# Changes to a minibinder against a Chitinophaga Knr4/Smi1-like domain-containing protein

Target sequence: MAYLDFIKNYLPRLSKARGCTEEEIIQLEQKHQLRLPAAYKEYLRLFGKNTGGLLEGFYTTIDEVEQNAATIEFDMVNTEHSHQFKIAPGMFFFGQWQGTVLYFICDGNENPPVYMVESLDDIVQYTNTFTDFVRAEGL

Starting binder, 87 residues: MRKYSKKDMVFAMMRILYKLGKENKDLGEKAEKYQEELMKKYRKSDEDPEEIVEKVKEKMLKELPDEELKEKFEKNYENLLKFFEGR

This is the structural model for those sequences.
């Protein structure tokens, strides 16, 4: 583990955790036409199918990821007033907190900053790296 | 055939309740209450998630002050499910 080594002390508590296969990760990259950051792929290999309790309350598993993208697309179409938010190439919405705040990373950095979007007019860098996000919100 | 799951229904209702409460300050506490009820039942009961969503939807509809808002609430929920279906 290059990015999530700190989690090994908690793995006994995460006994139901289950990761994605390499094929599932490749299919996700192909569908979104991007190369996912190495730190995020490490997360998917460990927790992509079931987090085992890590990031409880966040929608971060592979079956939830497409809901995150669809949620942002719905908001862009169904906002009552104009705004300038646009999904740029390389943005990947990897998570959301229970239907409220969405979180994205960008390709091009293997351990990228995590950004959060509560409203389409308000994008904030939440953590400096994906590792920091998992450390801060994990348990 | 639809391509959304019962889990998708729960997540869609969670989002639409949140937006309803943000857009309508007088409904904020009620919307949050029903979000909490929905997620608690989804995580802890053996009840069918579709039935949980429908019950919560009915409860929220009874709290809405007019037919226009009721129609918007239901339309937004169904539209978000269509976006989930297209993923």

The site combines a helical stretch of the target, running from E64 past the aromatic F74, with loop and strand residues around Y59 and Q98 to T100. The starting binder meets it mainly through helices 1 and 4. All structures and outcomes here come from computation, and none has been measured in the lab. Each step is compared with the baseline, the best design up to that point.

## 1. M39→Q

Binder M39, in helix 2, only grazes target Y59. With glutamine there, the modelled interaction gets much stronger, and this design becomes the baseline.

Q39 hydrogen-bonds to target Y59 and packs against both Y59 and Q98. Binder R43 also reaches Y59, while binder K7 and D8 lose their polar links to target E64 and Q67. An amide probably suits this polar edge because it offers hydrogen bonding at roughly methionine's length.

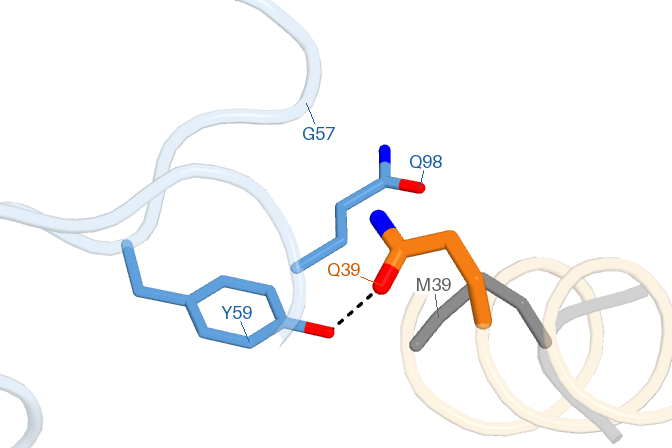
M39→Q near target G57, Y59 and Q98, with the old side chain in gray, the new one in orange and target residues in blue. Dashes in these pictures mark polar contacts in a single prediction; the text counts only contacts that most of the models share.

## 2. R15→I

Binder R15, in helix 1, lies against target T71, forms a salt bridge with D75 and hydrogen-bonds to the backbone of G99 and T100. Isoleucine is strongly disfavored by the calculation, so R15 stays.

The variant has no reliable placement on the target. A short hydrocarbon can neither pair with aspartate nor donate hydrogen bonds, so the change likely removes a central anchor.

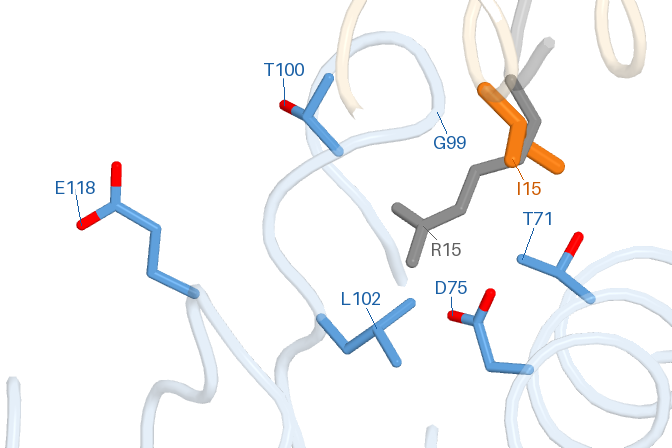
R15→I with target T71, D75, G99 and T100.

## 3. N76→M

Binder N76, in helix 4, makes slight contact with target F74. Methionine is expected to hurt and is not kept.

M76 merely brushes target F74 and N78. Elsewhere, binder Y4 gains contacts, but binder F11 leaves target E64 and binder F84 leaves Q67. The greasier side chain apparently finds too little packing to make up for the amide it replaces.

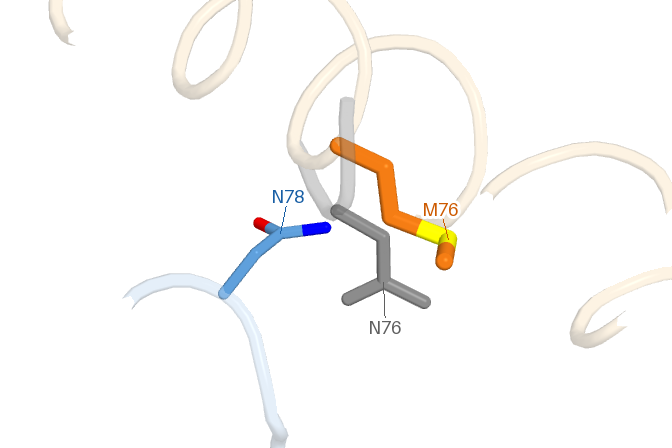
N76→M near target N78, with the old binder superimposed on the new pose.

## 4. K30→I

Binder K30, in helix 2, has no consistent contact with the target. The predicted effect of isoleucine is positive, and I30 joins the baseline.

I30 makes no consistent contact either. However, binder M14 and Y42 now pack against target Y59, and binder F11 against Q96, while binder R87 loses its packing with E66. Any benefit is presumably indirect, perhaps through the way the binder's helices sit together.

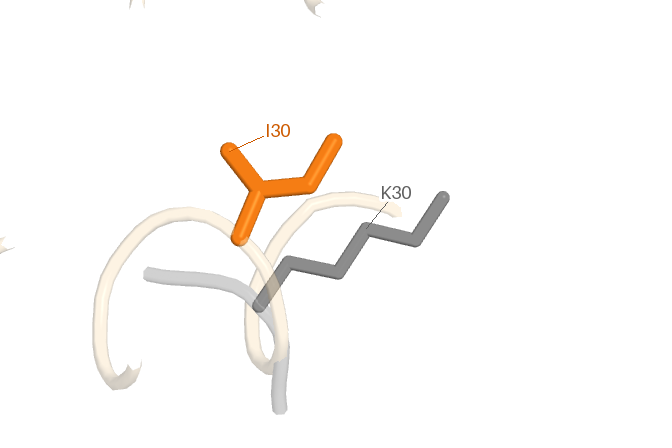
K30→I, with no target residue near enough to draw.

## 5. K22→R

Binder K22, in helix 1, sits at the fringe of target E118 and S119. Arginine makes the modelled interaction much weaker, and the baseline stands.

R22 only skims target E118, and the contacts of binder F11 with Q96 and binder M14 with Y59 disappear. The charge is unchanged, and the local contacts do little to explain so large a drop.

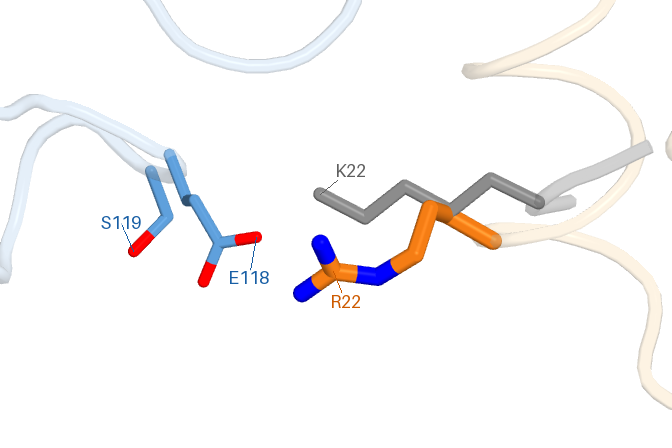
K22→R beside target E118 and S119.

## 6. M14→I

Binder M14, in helix 1, rests against target Y59 and Q98. Isoleucine is expected to hurt considerably and is set aside.

I14 has only faint contact with target Q98 and G99, and binder Y42 and R43 both come away from Y59. New salt bridges elsewhere do not compensate. With these neighbors, the shorter, branched side chain seems unable to support the packing around Y59.

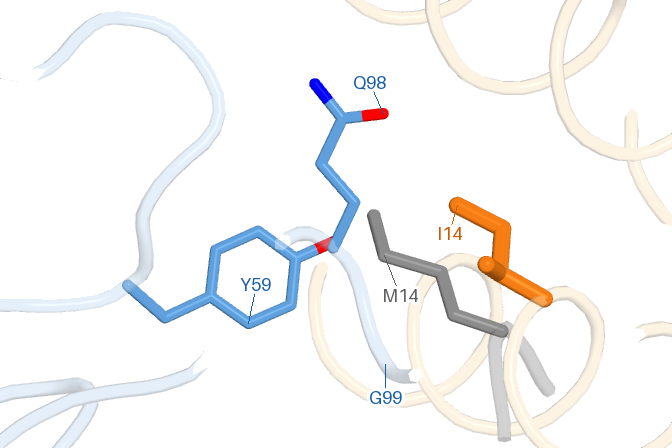
M14→I among target Y59, Q98 and G99.

## 7. Y42→K

Binder Y42, in helix 2, packs against target Y59 and hydrogen-bonds to E64. The predicted effect of lysine is strongly negative, so tyrosine remains.

K42 still touches target Y59 but hydrogen-bonds to Q67 instead. The binder shifts, separating its F11 from target E64 and its M14 from Y59. A flexible chain is probably a poor substitute for a rigid ring that packs and positions a hydroxyl at once.

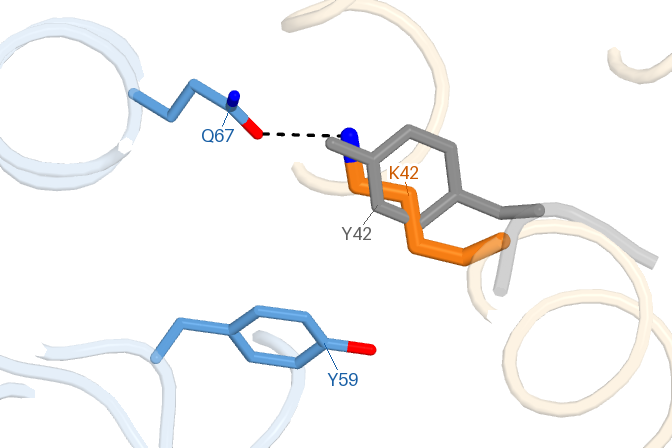
Y42→K with target Y59 and Q67, the old binder overlaid on the new pose.

## 8. R87→Y

R87, the binder's C-terminal residue, lightly touches target E66, Q67, A70 and E73. The calculation heavily disfavors tyrosine, and the change is dropped.

Y87 finds no lasting contact. Binder R2 takes up salt bridges with target E66 and E73, while binder F11, M14 and Y42 lose contacts around Y59 and E64. Even a loosely held positive charge may help orient the binder along this acidic helix.

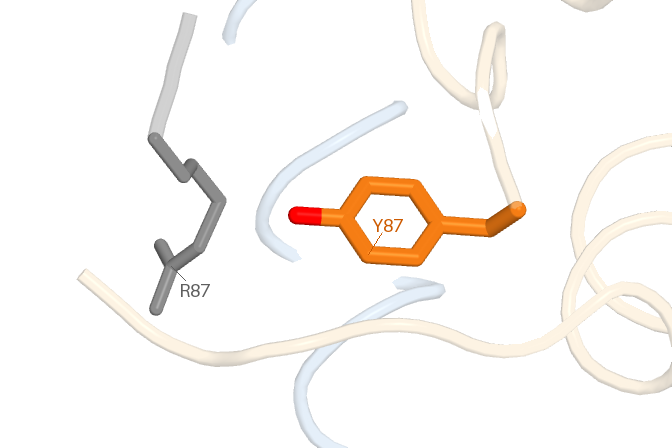
R87→Y, with the old binder overlaid on the new pose and no target residue close enough to show.

## 9. R43→F

Binder R43, in helix 2, leans on target Y59. With phenylalanine the modelled interaction weakens sharply, and the baseline keeps R43.

F43 packs against target G57 and Y59, so missing contact does not explain the result. Arginine's guanidinium group, which is flat, charged and able to hydrogen-bond, may offer something that a plain ring cannot.

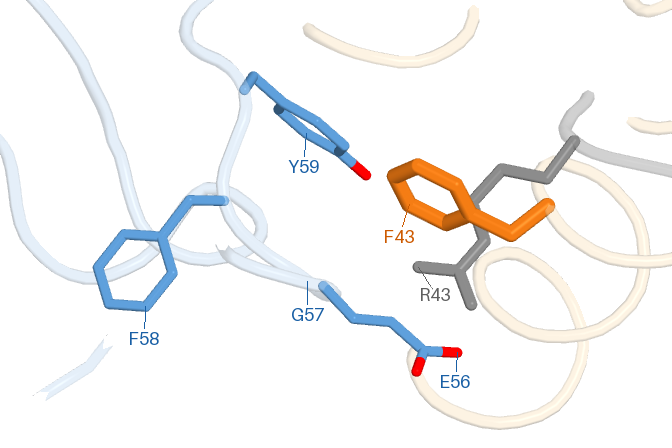
R43→F near target E56, G57, F58 and Y59.

## 10. L80→K

Binder L80, in helix 4, packs against target F74. Lysine is expected to hurt badly and is not carried forward.

No dependable pose emerges. L80 and its neighbors give F74 a nonpolar cover, and burying a charge there would probably be costly.

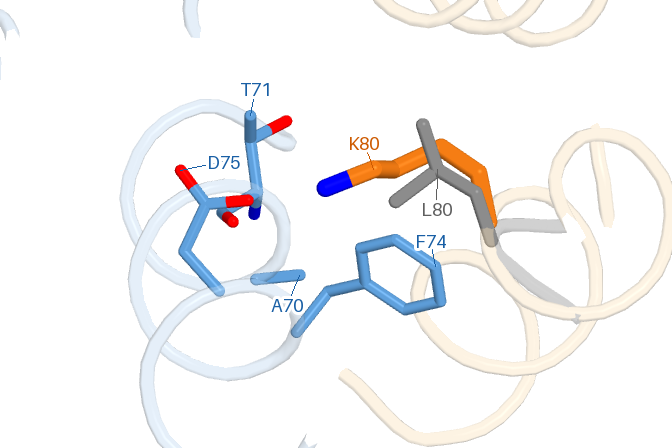
L80→K with target A70, T71, F74 and D75, the variant placed on the earlier design's pose.

## 11. R15→F

This change puts a ring where binder R15 contacts target T71, D75 and the backbone of G99 and T100. The predicted effect is large and negative, leaving the baseline as it is.

As with isoleucine, the binder's placement becomes uncertain. Neither a branched nor an aromatic hydrocarbon substitutes, which suggests that the position depends on charge and hydrogen bonding.

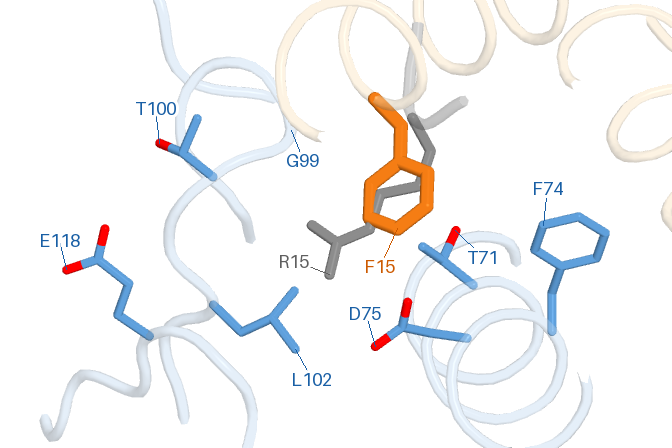
R15→F surrounded by target T71, F74, D75, G99 and T100.

## 12. R43→K

Binder R43, packed against target Y59, is exchanged for another basic residue. Lysine is strongly disfavored by the calculation, and arginine is retained.

K43 hardly reaches target Y59. The pose moves, and binder F11, M14 and Y42 lose contacts with Y59 or E64. Taken with step 9, this suggests that neither a flat group nor a positive charge suffices alone, whereas arginine supplies both.

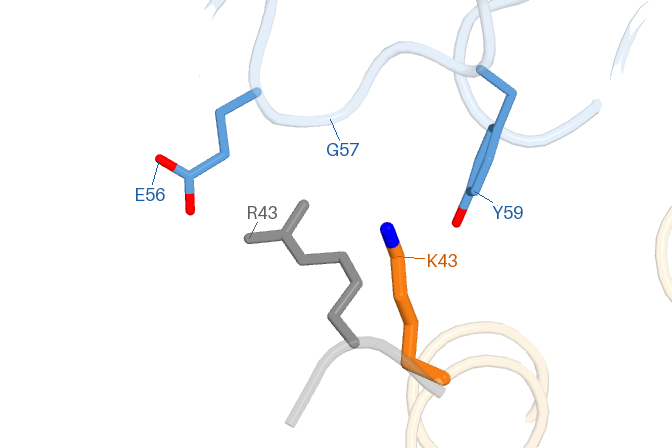
R43→K near target E56, G57 and Y59.

## 13. M14→I, Y18→Q and K22→R

These changes all lie along binder helix 1. M14 packs against target Y59 and Q98, Y18 packs against T100 and E118 and hydrogen-bonds to E118, and K22 grazes E118 and S119. The combination is favored by the calculation, and all three enter the baseline.

The binder settles into a shifted pose, with I14 against target G99, Q18 against T100 and R22 against S119. Binder Y4 and R2 engage target E73, while binder K19 loses its salt bridge to D75 and binder Y42 its hydrogen bond to E64.

M14→I and K22→R are each strongly disfavored alone, so their effects depend on context. The smaller residue at 18 may let the helix reseat, but Y18→Q is not tested alone, and the gain belongs to the set.

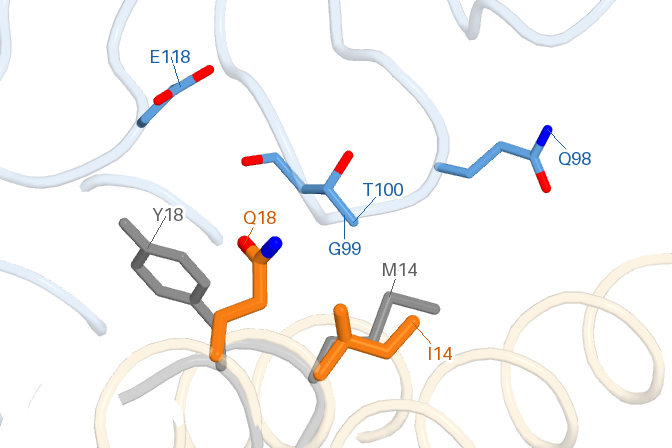
Y18→Q and M14→I with target Q98, G99, T100 and E118, the old binder superimposed on the new pose.

## 14. D8→A

Binder D8, early in helix 1, lies against target Q67 and A70. Alanine is expected to help and is adopted into the baseline.

A8 keeps the contact with target Q67, and binder Y4 gains packing with E66, A69 and E73. Removing a negative charge beside an acidic helix, with a small residue that favors helices, plausibly lets the binder's N-terminus sit closer.

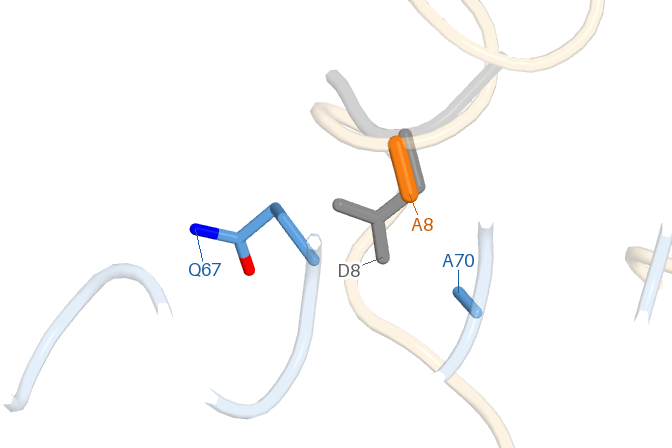
D8→A facing target Q67 and A70.

## 15. Q35→K

Binder Q35, in helix 2, packs against target T100. Lysine leaves the modelled interaction essentially unchanged, so the baseline keeps Q35.

K35 has only slight contact with T100, while binder Q18 gains hydrogen bonds to the backbone of target T100 and E118. The loss and gain may roughly cancel.

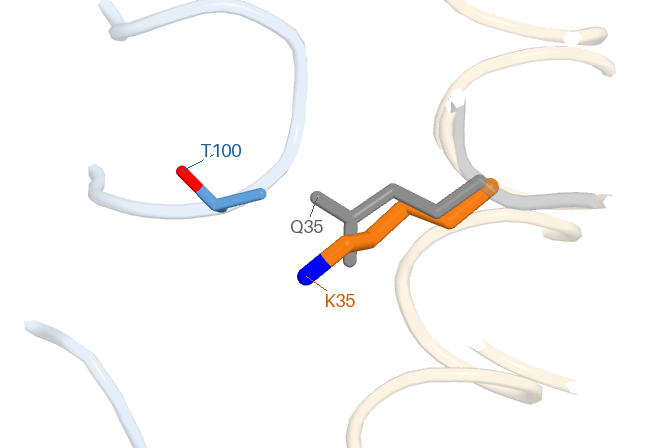
Q35→K next to target T100.

## 16. Y42→K

In the current baseline, binder Y42 packs against target Y59 and E64 and again hydrogen-bonds to E64. Lysine makes the modelled interaction far weaker and is discarded.

This time the variant has no convincing pose. The same direction in both backgrounds supports the inference that tyrosine's ring and hydroxyl help hold this edge together.

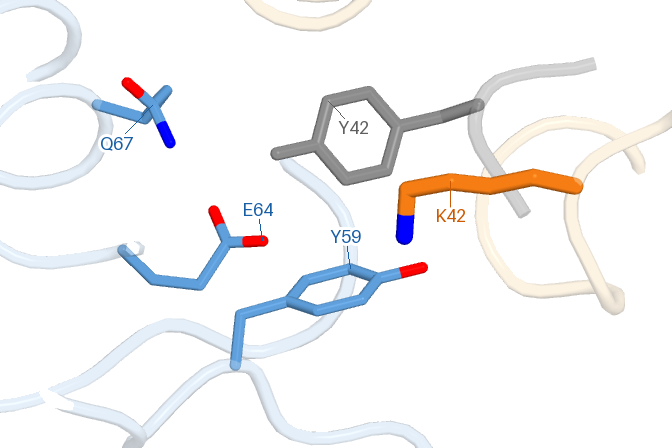
Y42→K with target Y59, E64 and Q67, the variant placed on the earlier design's pose.

## The best design and what the target wants

The best design comes from step 14 and carries D8→A, M14→I, Y18→Q, K22→R, K30→I and M39→Q. It is strongly favored over the start, and its interface is predicted with confidence.

Final sequence: MRKYSKKAMVFAMIRILQKLGRENKDLGEIAEKYQEELQKKYRKSDEDPEEIVEKVKEKMLKELPDEELKEKFEKNYENLLKFFEGR

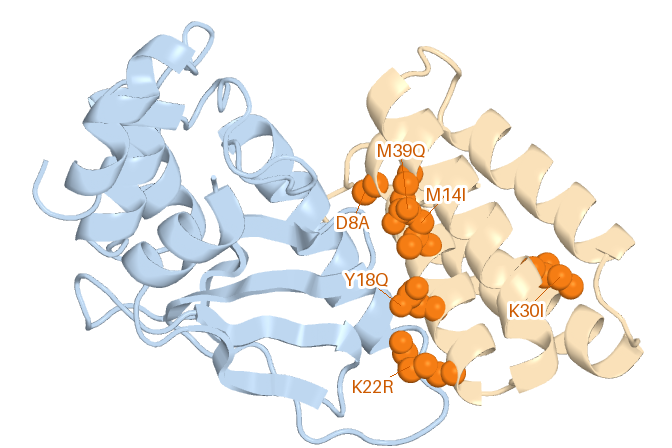
The whole final complex, with the target in pale blue, the binder in pale orange and side chains that differ from the start as orange spheres.

At the center, the predictions favor arginine at binder position 15, pairing with target D75 and hydrogen-bonding to the backbone of G99, T100 and E118. Beside it, target F74 takes a nonpolar cover from binder A12, I16, L80 and F83, and binder F11 spans target Y59, Q67, T71 and the Q96 to G99 segment. Of these surrounding positions, only 80 is tested directly.

Around target Y59, E64 and Q98, the predictions favor side chains that can both pack and hydrogen-bond: binder Q39, Y42 and R43. Along the acidic target helix, they prefer a small neutral residue at binder position 8, with Y4 packed nearby, and arginine over tyrosine at 87. Binder I14, Q18 and R22 are favored as a set, and I30 appears to act from outside the interface.

The calculations argue against hydrophobic replacements for binder R15 or R43, methionine at 76, and lysine at 42, 43 or 80. They also caution against introducing I14 or R22 without the accompanying helix 1 changes.